# Tuning a minibinder against a BlaI/MecI/CopY family regulator

The target, a BlaI/MecI/CopY family transcriptional regulator from Massilistercora timonensis (possibly one domain of it): MRKLTQKQLEVMKVLWDHNKPMISSEIEKSNPSFNTNTVQTCLRELLKKDYIQVADIVYSGTVLTRSYLPTFTKTEYLEEACNDIMGNGHDSFSLCASLIKEQTNMDDLAELEKMIEKRKLELKHD

The starting design, an 88-residue minibinder: GPSLFRHLFDDEDNIIEVNGKRYRVGYYENDKDEVVFFLLDAETGKELIVGPLVVYSADEVTETDKELIKRRFKEMLENNEKIDIELN

Here is the predicted structure of the unmutated complex.
């Protein structure tokens, strides 16, 4: 299970939601509670853990600066956290049922239905 | 203190070739402890200064940083972008 402090998680959320390489000044501006020292410390620690990567080096004015991307997705992180907490397959079913109950988009429900039917066919094949 | 030593990127990977011209890539720390990257024209010895990368020290420049810097310089040279940034 990948571990994040609360501040590291807040930085990761910004990077995941931005979905493009992001420089430290952009990260700082995304959240009023961030200051330069906090963001720089988080980025350094996240790089050491390989939770983020340097995606490019770009100009910010006349200064070259690193831009960052996460090395794993928000979905991958959530899947790991859920698996670590739940510990068995029955909790996984209960979570899936609960999430389906909360869906309000008919197109999403139709897509989930297709995924279920496809999986059932795979299991019947042997 | 200020560092006057120039460091070329190590190994056979320190050369960029564009349109038959060859350049070496290097860096140094300026008197503000900023890492400054440069290209050196292999034939003339002319330095082209590109600008500081915001890092804590030269020891924190990674191989990924070096590769991305080489890619950036190659793109700038291919596009005839102005690379000269005066020091001071």
């Amino acid at each position: 299970m990948r571990k994040l402090t609360q501040k590291q998680l807040e930085v990761m959320k910004v990077l995941w939601d931005h979905n493009k390489p992001m420089i430290s000044s952009e990260i700082e501006k995304s959240n009023p509670s961030f200051n330069t020292n906090t963001v720089q410390t988080c980025l350094r620690e996240l790089l050491k853990k390989d939770y983020i990567q340097v995606a490019d080096i770009v100009y910010s004015g006349t200064v070259l600066t690193r831009s960052y991307l996460p090395t794993f997705t928000k979905t991958e992180y959530l899947e790991e956290a859920c698996n670590d907490i739940m510990g068995n397959g029955h909790d996984s079913f209960s979570l899936c049922a609960s999430l389906i109950k909360e869906q309000t988009n008919m197109d999403d429900l139709a897509e989930l239905e297709k995924m279920i039917e496809k999986r059932k066919l795979e299991l019947k094949h042997d | 203190g200020p560092s006057l030593f120039r460091h070329l990127f190590d190994d056979e990977d320190n050369i960029i070739e564009v349109n038959g011209k060859r350049y070496r890539v290097g860096y140094y720390e300026n008197d503000k402890d900023e890492v400054v990257f440069f290209l050196l024209d292999a034939e003339t010895g002319k330095e082209l200064i590109v600008g500081p990368l915001v890092v804590y020290s030269a020891d924190e420049v990674t191989e990924t940083d070096k590769e991305l810097i080489k890619r950036r310089f190659k793109e700038m040279l291919e596009n005839n972008e102005k690379i000269d940034i005066e020091l001071n």

The site centred on the target's strands at Val54 to Tyr59 and Val63 to Arg66, with Thr62 in the connecting loop and Arg44 on a nearby helix. The binder met it with its fourth strand, the following loop and its first helix, making backbone hydrogen bonds from Pro52 and Val54 to target Leu64.

All structures and outcomes here were computed by a model, and none was measured in an assay. Each design was made from, and compared with, the baseline, meaning the best design up to that point. Residues belong to the binder unless marked as the target's.

## 1. Gly51, Tyr56 and Leu68

This design had aspartate in place of Gly51, tryptophan in place of Tyr56 and histidine in place of Leu68. Gly51 had grazed target Thr62 and Leu64, Tyr56 had rested on target Arg44, and Leu68 had lain along target Val54 to Ile57. The result was a large predicted loss, with no reliable complex to inspect. Added polarity beside greasy target side chains may have hurt, but the mutations could not be separated.

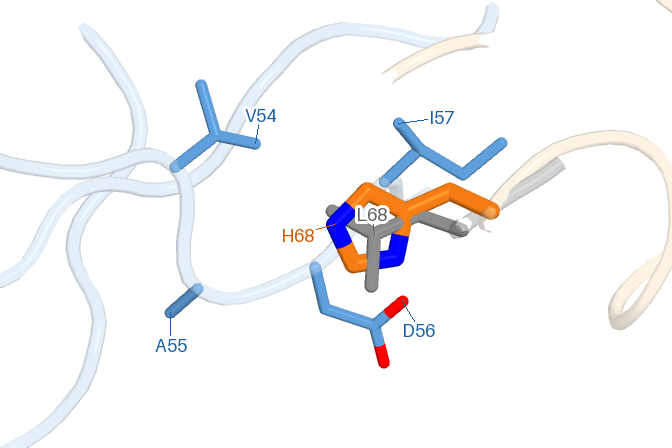
Histidine in place of Leu68 beside target Val54 to Ile57, with the old side chain gray, the new one orange and the target blue. Each close-up shows one of several predicted models, with close polar atoms joined by dashes; the description keeps to bonds found in a majority of the models.

## 2. Asp65 and Arg72

Glutamate went in place of Asp65 and alanine in place of Arg72. Asp65 had touched target Ile57 and formed a salt bridge with target Arg66, while Arg72 had paired with target Asp56 and hydrogen-bonded to the target's Ile57 backbone. Predicted affinity was much lower, and the pose was uncertain. Alanine cannot make arginine's polar bonds, and the longer glutamate may have misplaced its charge.

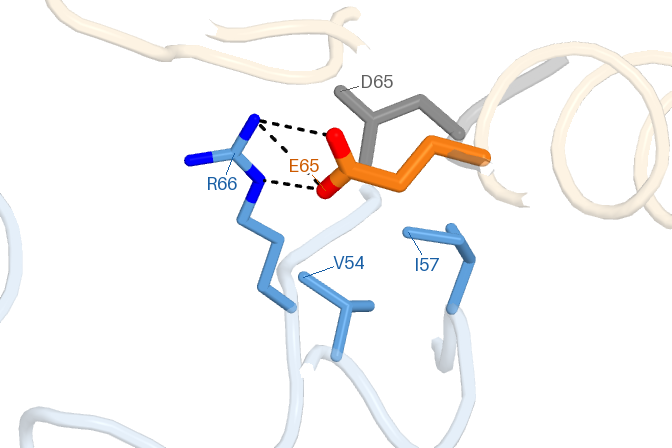
Glutamate in place of Asp65, with target Val54, Ile57 and Arg66.

## 3. Pro52, Leu68 and Ile69

Here leucine stood in place of Pro52, valine in place of Leu68 and leucine in place of Ile69. Besides its backbone bond, Pro52 had leaned on target Val63; Leu68 and Ile69 had both met target Ile57. The set was expected to reduce affinity, and the model could not place the binder with confidence. Since all the side chains stayed hydrophobic, shape or the loss of proline's rigidity probably mattered.

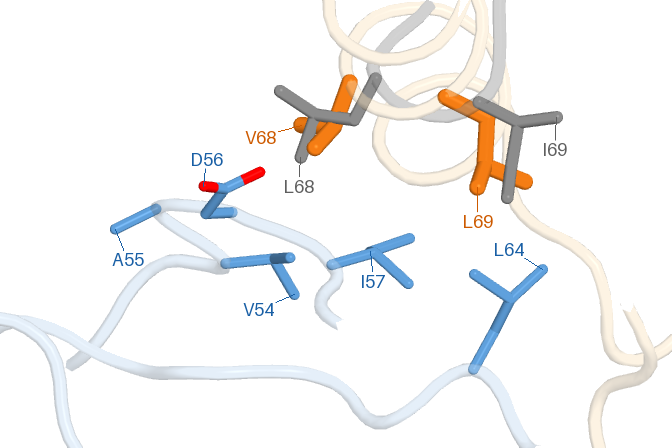
Valine in place of Leu68 and leucine in place of Ile69, near target Val54 to Ile57 and Leu64.

## 4. Val54 and Thr64

The mutations were aspartate in place of Val54 and isoleucine in place of Thr64. The loop valine had packed against target Val63 and bonded through its backbone to target Leu64; the helix threonine had only brushed target Val54. The pair gave a large predicted gain and became the baseline.

Asp54 kept the backbone bond but gave up the packing, Ile64 still hardly reached the target, and Leu53 lost contact with target Thr65. These contacts did not explain the gain. Isoleucine suits a helix better than threonine does, which may have helped, but neither mutation was tested alone.

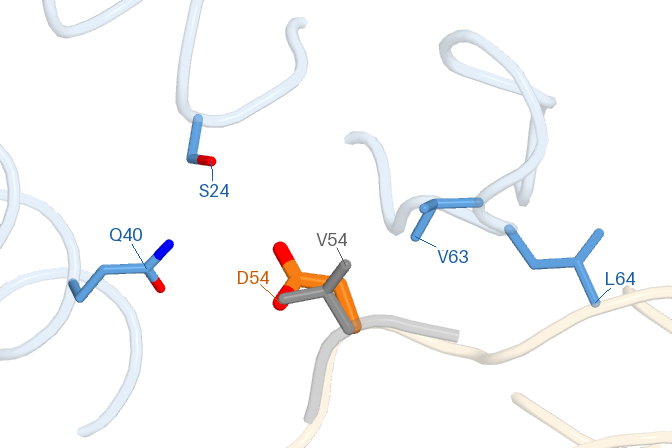
Aspartate in place of Val54, with target Ser24, Gln40, Val63 and Leu64.

## 5. Arg72

The sole mutation was isoleucine in place of Arg72, the partner of target Asp56 and the target's Ile57 backbone. By the model, this design was less likely to bind. Ile72 packed against target Ile57 and Val55 picked up target Arg66, while Leu68 slipped off target Val54. Hydrophobic contact apparently could not make up for the lost salt bridge and hydrogen bond.

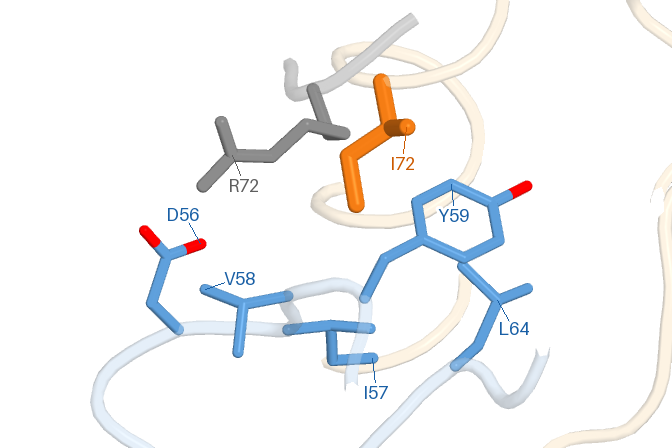
Isoleucine in place of Arg72, with target Asp56 to Tyr59 and Leu64.

## 6. Glu60

Arginine was put in place of Glu60, a loop residue with a backbone hydrogen bond to target Arg66. This was predicted to be very harmful, and no dependable pose emerged. Glu60 had also paired with target Arg44 in the starting design, so the likely trouble was a positive charge brought close to the target's arginines.

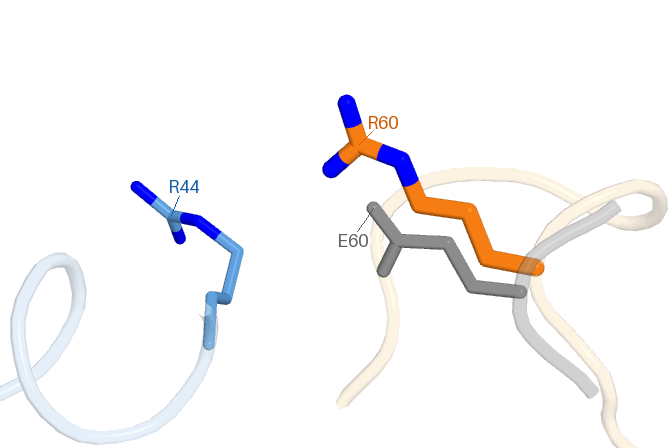
Arginine in place of Glu60, near target Arg44.

## 7. Leu68

This design carried tyrosine in place of Leu68, which had fitted against target Val54, Ala55, Asp56 and Ile57. Predicted affinity fell sharply, and the binder's position became uncertain. A long, rigid ring with a hydroxyl tip probably could not settle where the compact leucine had met the strand.

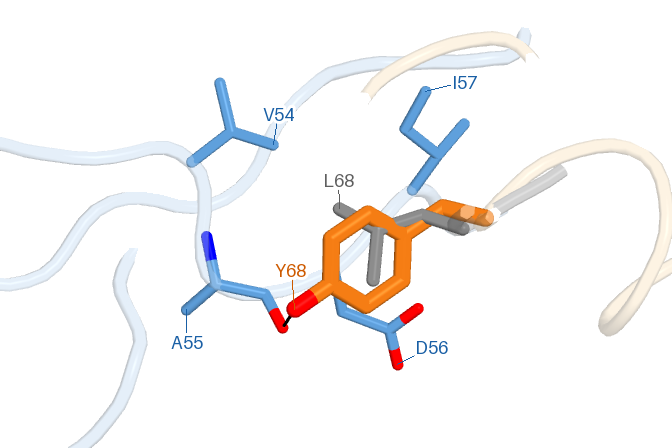
Tyrosine in place of Leu68, beside target Val54 to Ile57.

## 8. Asp54 and Ile64

Isoleucine went in place of Asp54, whose backbone had bonded to target Leu64, and tryptophan in place of Ile64, which had just reached target Val54. The predicted loss was large, leaving no trustworthy complex. Isoleucine resembles the original valine and may have undone part of the earlier gain, or tryptophan may have crowded the helix.

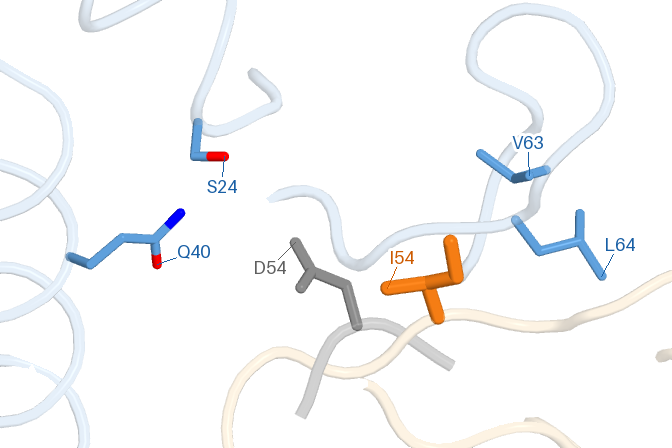
Isoleucine in place of Asp54, with target Ser24, Gln40, Val63 and Leu64.

## 9. Phe37, Leu68 and Arg72

The design combined glutamate in place of Phe37, alanine in place of Leu68 and histidine in place of Arg72. Phe37, on the third strand, had touched target Leu64, and the helix residues had held the target's Val54 to Ile57 stretch. It was far less likely to bind, by the model, which found no convincing pose. Each mutation had a plausible cost: charge beside a leucine, lost packing, and too little reach and charge for target Asp56.

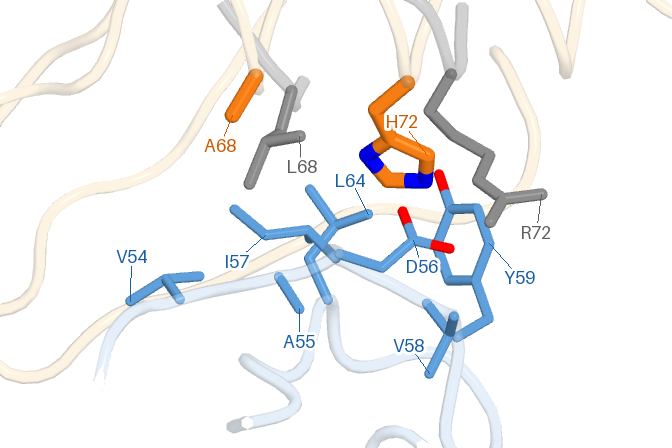
Alanine in place of Leu68 and histidine in place of Arg72, laid onto the earlier pose beside target Val54 to Tyr59 and Leu64.

## 10. Leu53

Phenylalanine was tried in place of Leu53, a loop residue nestled against target Ile57 and Leu64. The mutation was expected to enhance affinity and was carried into the baseline. Phe53 kept those contacts and also reached target Arg66. The broader ring probably covered the hydrophobic patch more fully, and aromatic rings sit well against arginine side chains.

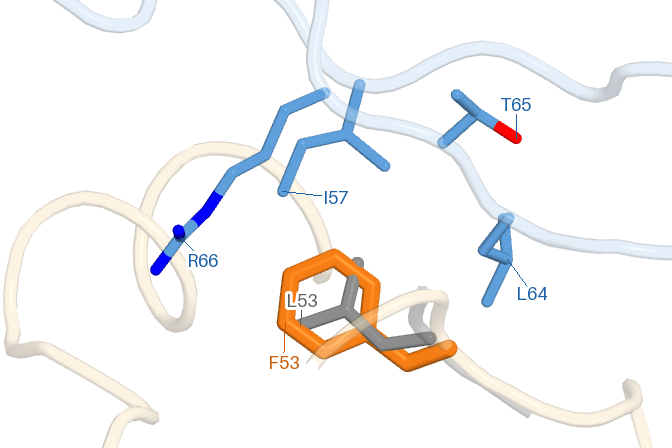
Phenylalanine in place of Leu53, with target Ile57, Leu64, Thr65 and Arg66.

## 11. Asp54 and Leu68

Threonine stood in place of Asp54 and histidine in place of Leu68. The aspartate had bonded to the target's Leu64 backbone, and the leucine had covered target Val54, Asp56 and Ile57. Predicted affinity was far lower.

Yet Thr54 kept the backbone bond and added target Thr65. His68 hydrogen-bonded to the target's Val54 backbone and packed along target Ala55 to Ile57. Arg71 gained a salt bridge to target Asp56, though Ile85 left target Tyr59. The contacts alone did not account for the loss; partly burying a polar ring may have been costly, as may giving up Asp54.

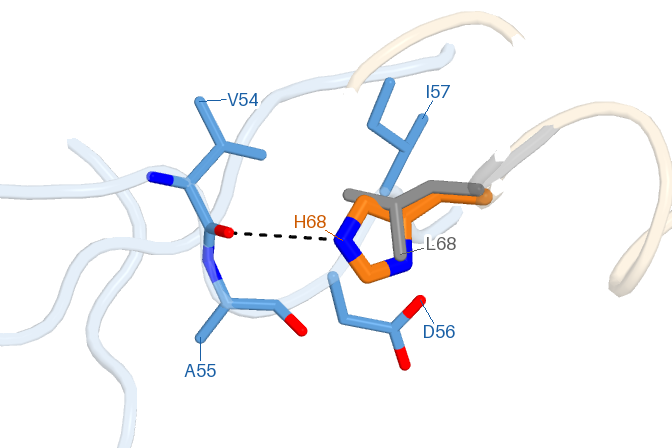
Histidine in place of Leu68, beside target Val54 to Ile57.

## 12. Phe53 and Glu60

This design had histidine in place of Phe53 and methionine in place of Glu60. Phe53 had spanned target Ile57, Leu64 and Arg66, and Glu60 had made its backbone hydrogen bond to that arginine. The pair was expected to reduce affinity greatly, and the docking was unreliable. A more polar ring on the hydrophobic patch and the removal of an acid from basic surroundings were both plausible causes.

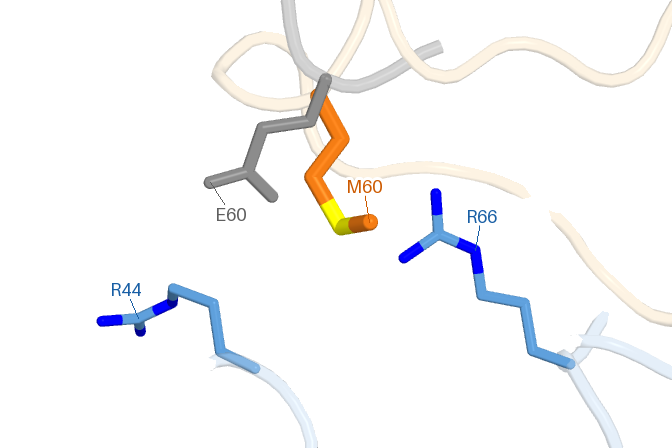
Methionine in place of Glu60, laid onto the earlier pose near target Arg44 and Arg66.

## 13. Val50, Arg72 and Met76

The mutations were isoleucine in place of Val50, glutamate in place of Arg72 and leucine in place of Met76. Val50 had skimmed target Tyr59 and Thr62, Arg72 had bonded to target Asp56 and Ile57, and Met76 had rested on target Tyr59. A large predicted loss followed.

Ile50 made a backbone hydrogen bond to target Tyr59, and Leu76 still packed on that ring, although Ile85 no longer did. Glu72 only grazed target Ile57, Tyr59 and Leu64. The charge reversal near target Asp56 was the likeliest cause, in line with design 5.

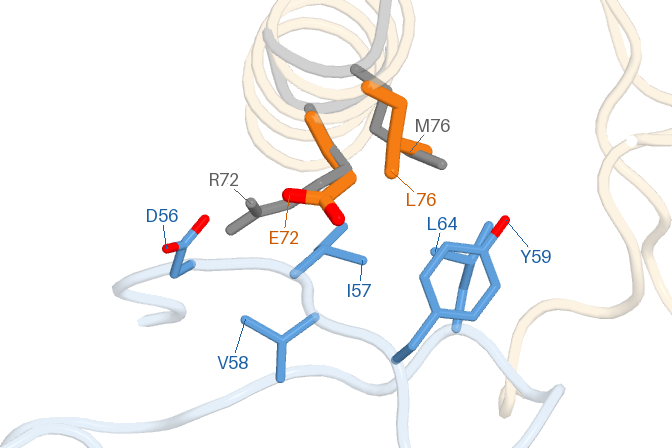
Glutamate in place of Arg72 and leucine in place of Met76, with target Asp56 to Tyr59 and Leu64.

## 14. Gly51, Glu67 and Ile83

Alanine went in place of Gly51, lysine in place of Glu67 and leucine in place of Ile83. The glycine had lightly touched target Thr62 and Leu64, while the others had no lasting contact with the target. The set was predicted to be helpful and became the baseline.

Ala51 packed against target Tyr59 and Leu64, and Arg71 formed a salt bridge with target Asp56. Lys67 and Leu83 stayed off the interface. The new methyl group may have filled a small gap, but indirect help from the other mutations could not be excluded.

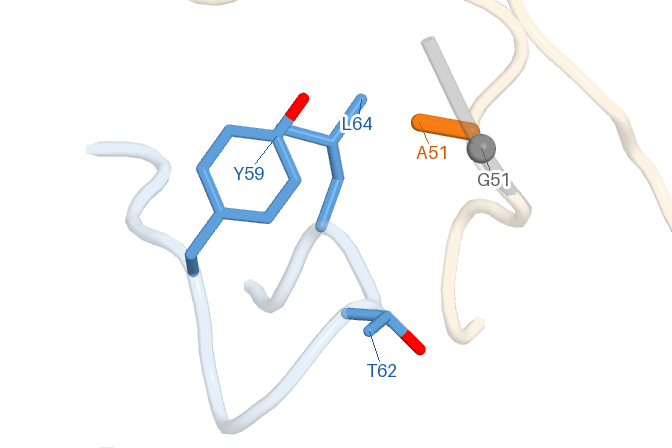
Alanine in place of Gly51, with target Tyr59, Thr62 and Leu64.

## 15. Phe53 and Leu68

Here alanine was in place of Phe53 and arginine in place of Leu68. Both old side chains had pressed on target Ile57, with Phe53 extending to target Leu64 and Arg66, and Leu68 to target Val54 and Asp56. The model made binding much less likely and offered no firm pose. Removing the ring and adding a long, charged side chain probably disrupted the hydrophobic centre of the interface.

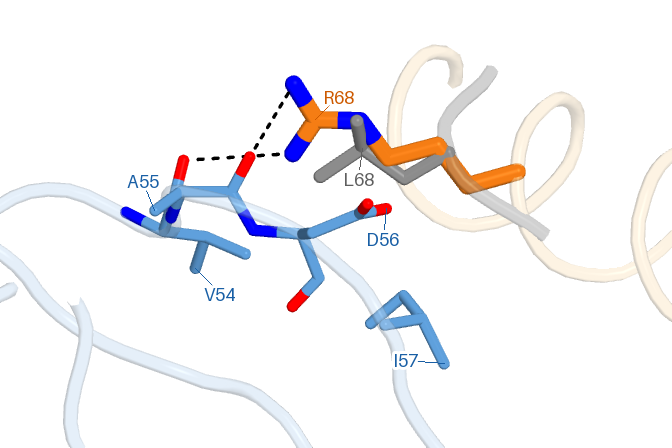
Arginine in place of Leu68, beside target Val54 to Ile57.

## 16. Met76

Isoleucine was put in place of Met76, which had lain against target Tyr59. The mutation was predicted to be harmless but no improvement, so the baseline kept methionine. Ile76 packed on the same ring, suggesting that this contact was not fussy about the shape of its hydrophobic partner.

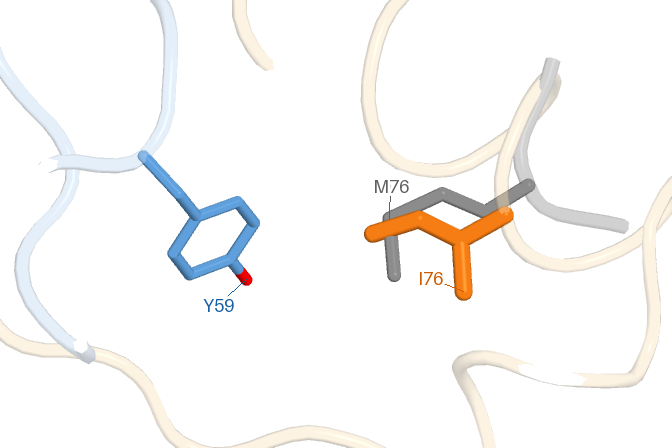
Isoleucine in place of Met76, next to target Tyr59.

## 17. Asp65

This design had glutamine in place of Asp65, which had touched target Ile57 and paired with target Arg66. Predicted affinity was much lower. Gln65 packed against target Val54 and Ile57, but the salt bridge was gone. Asp54 gained hydrogen bonds to target Arg66 and contact with target Thr65, while Glu60 lost its bond to that arginine. Lost charge was the simplest explanation, though the glutamate in design 2 hinted that length might also matter.

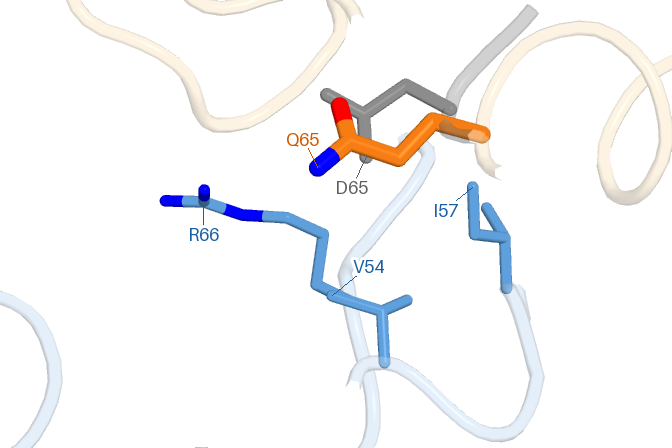
Glutamine in place of Asp65, with target Val54, Ile57 and Arg66.

## 18. Tyr56

Aspartate went in place of Tyr56, the loop residue resting on target Arg44. Predicted affinity was essentially unchanged, and tyrosine was retained. The new aspartate scarcely reached the arginine and formed no salt bridge. Either the ring had contributed little or a nearby negative charge made up for it.

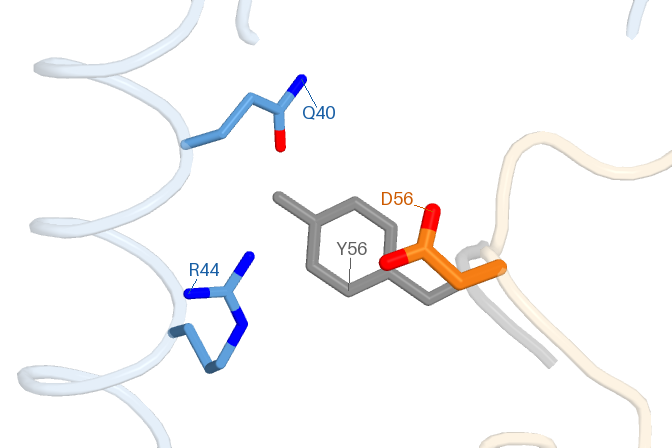
Aspartate in place of Tyr56, near target Gln40 and Arg44.

## 19. Phe37

Methionine was tried in place of Phe37, which in this baseline only brushed target Leu64. The predicted effect was neutral, and the mutation was not kept. Met37 packed against target Leu64 while Ile69 lost its contact there, so one hydrophobic contact may simply have replaced another.

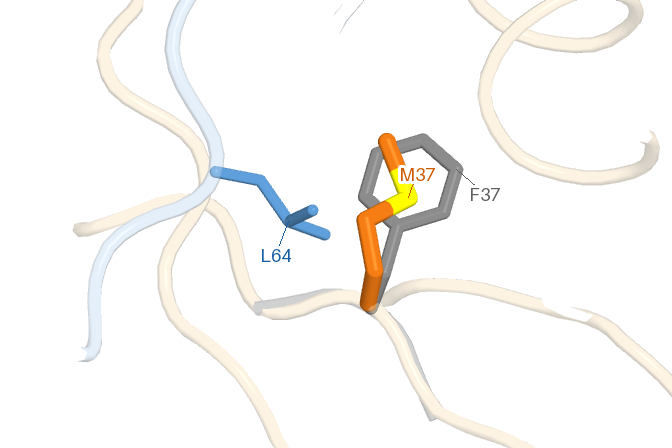
Methionine in place of Phe37, beside target Leu64.

## What the predictions favor

The best overall was design 14, carrying Ala51, Phe53, Asp54, Ile64, Lys67 and Leu83. Its interface was modelled with confidence, and its predicted affinity was far higher than at the start.

Its sequence: GPSLFRHLFDDEDNIIEVNGKRYRVGYYENDKDEVVFFLLDAETGKELIVAPFDVYSADEVTEIDKKLIKRRFKEMLENNEKLDIELN

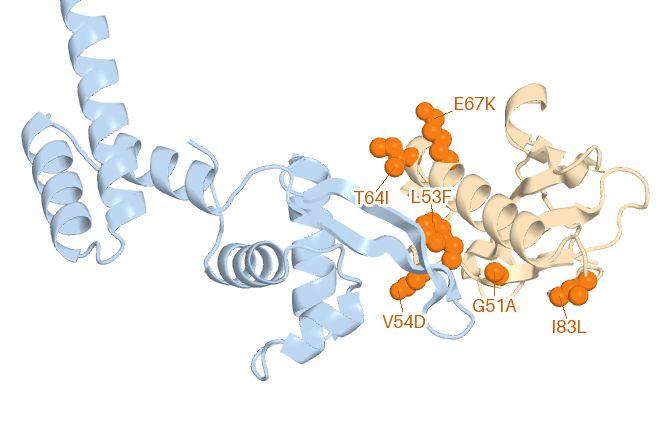
The final complex, with the target pale blue, the binder pale orange and the side chains that differ from the start as orange spheres.

The predictions favor a binder that pairs its backbone with target Leu64, through positions 52 and 54, and covers target Ile57 and Leu64 with well-fitted hydrophobic side chains. Phenylalanine was preferred to leucine at 53, with Ile69 sharing that patch. Leucine was the choice at 68: every design that replaced it had lower predicted affinity, although only tyrosine was tested alone.

Around this centre, the predictions favor complementary charges: Arg72 for target Asp56 and the target's Ile57 backbone, Asp65 for target Arg66, and Glu60 near target Arg44 and Arg66. Ala51, Asp54 and Ile64 are worth keeping, though each arrived with other mutations. There was more latitude at the edges, where isoleucine at 76, aspartate at 56 and methionine at 37 were each predicted to be harmless.

The model argues against neutralizing or reversing the charges at 60, 65 and 72, against extra bulk at 68, and, less directly, against small or polar side chains at 53 and 68.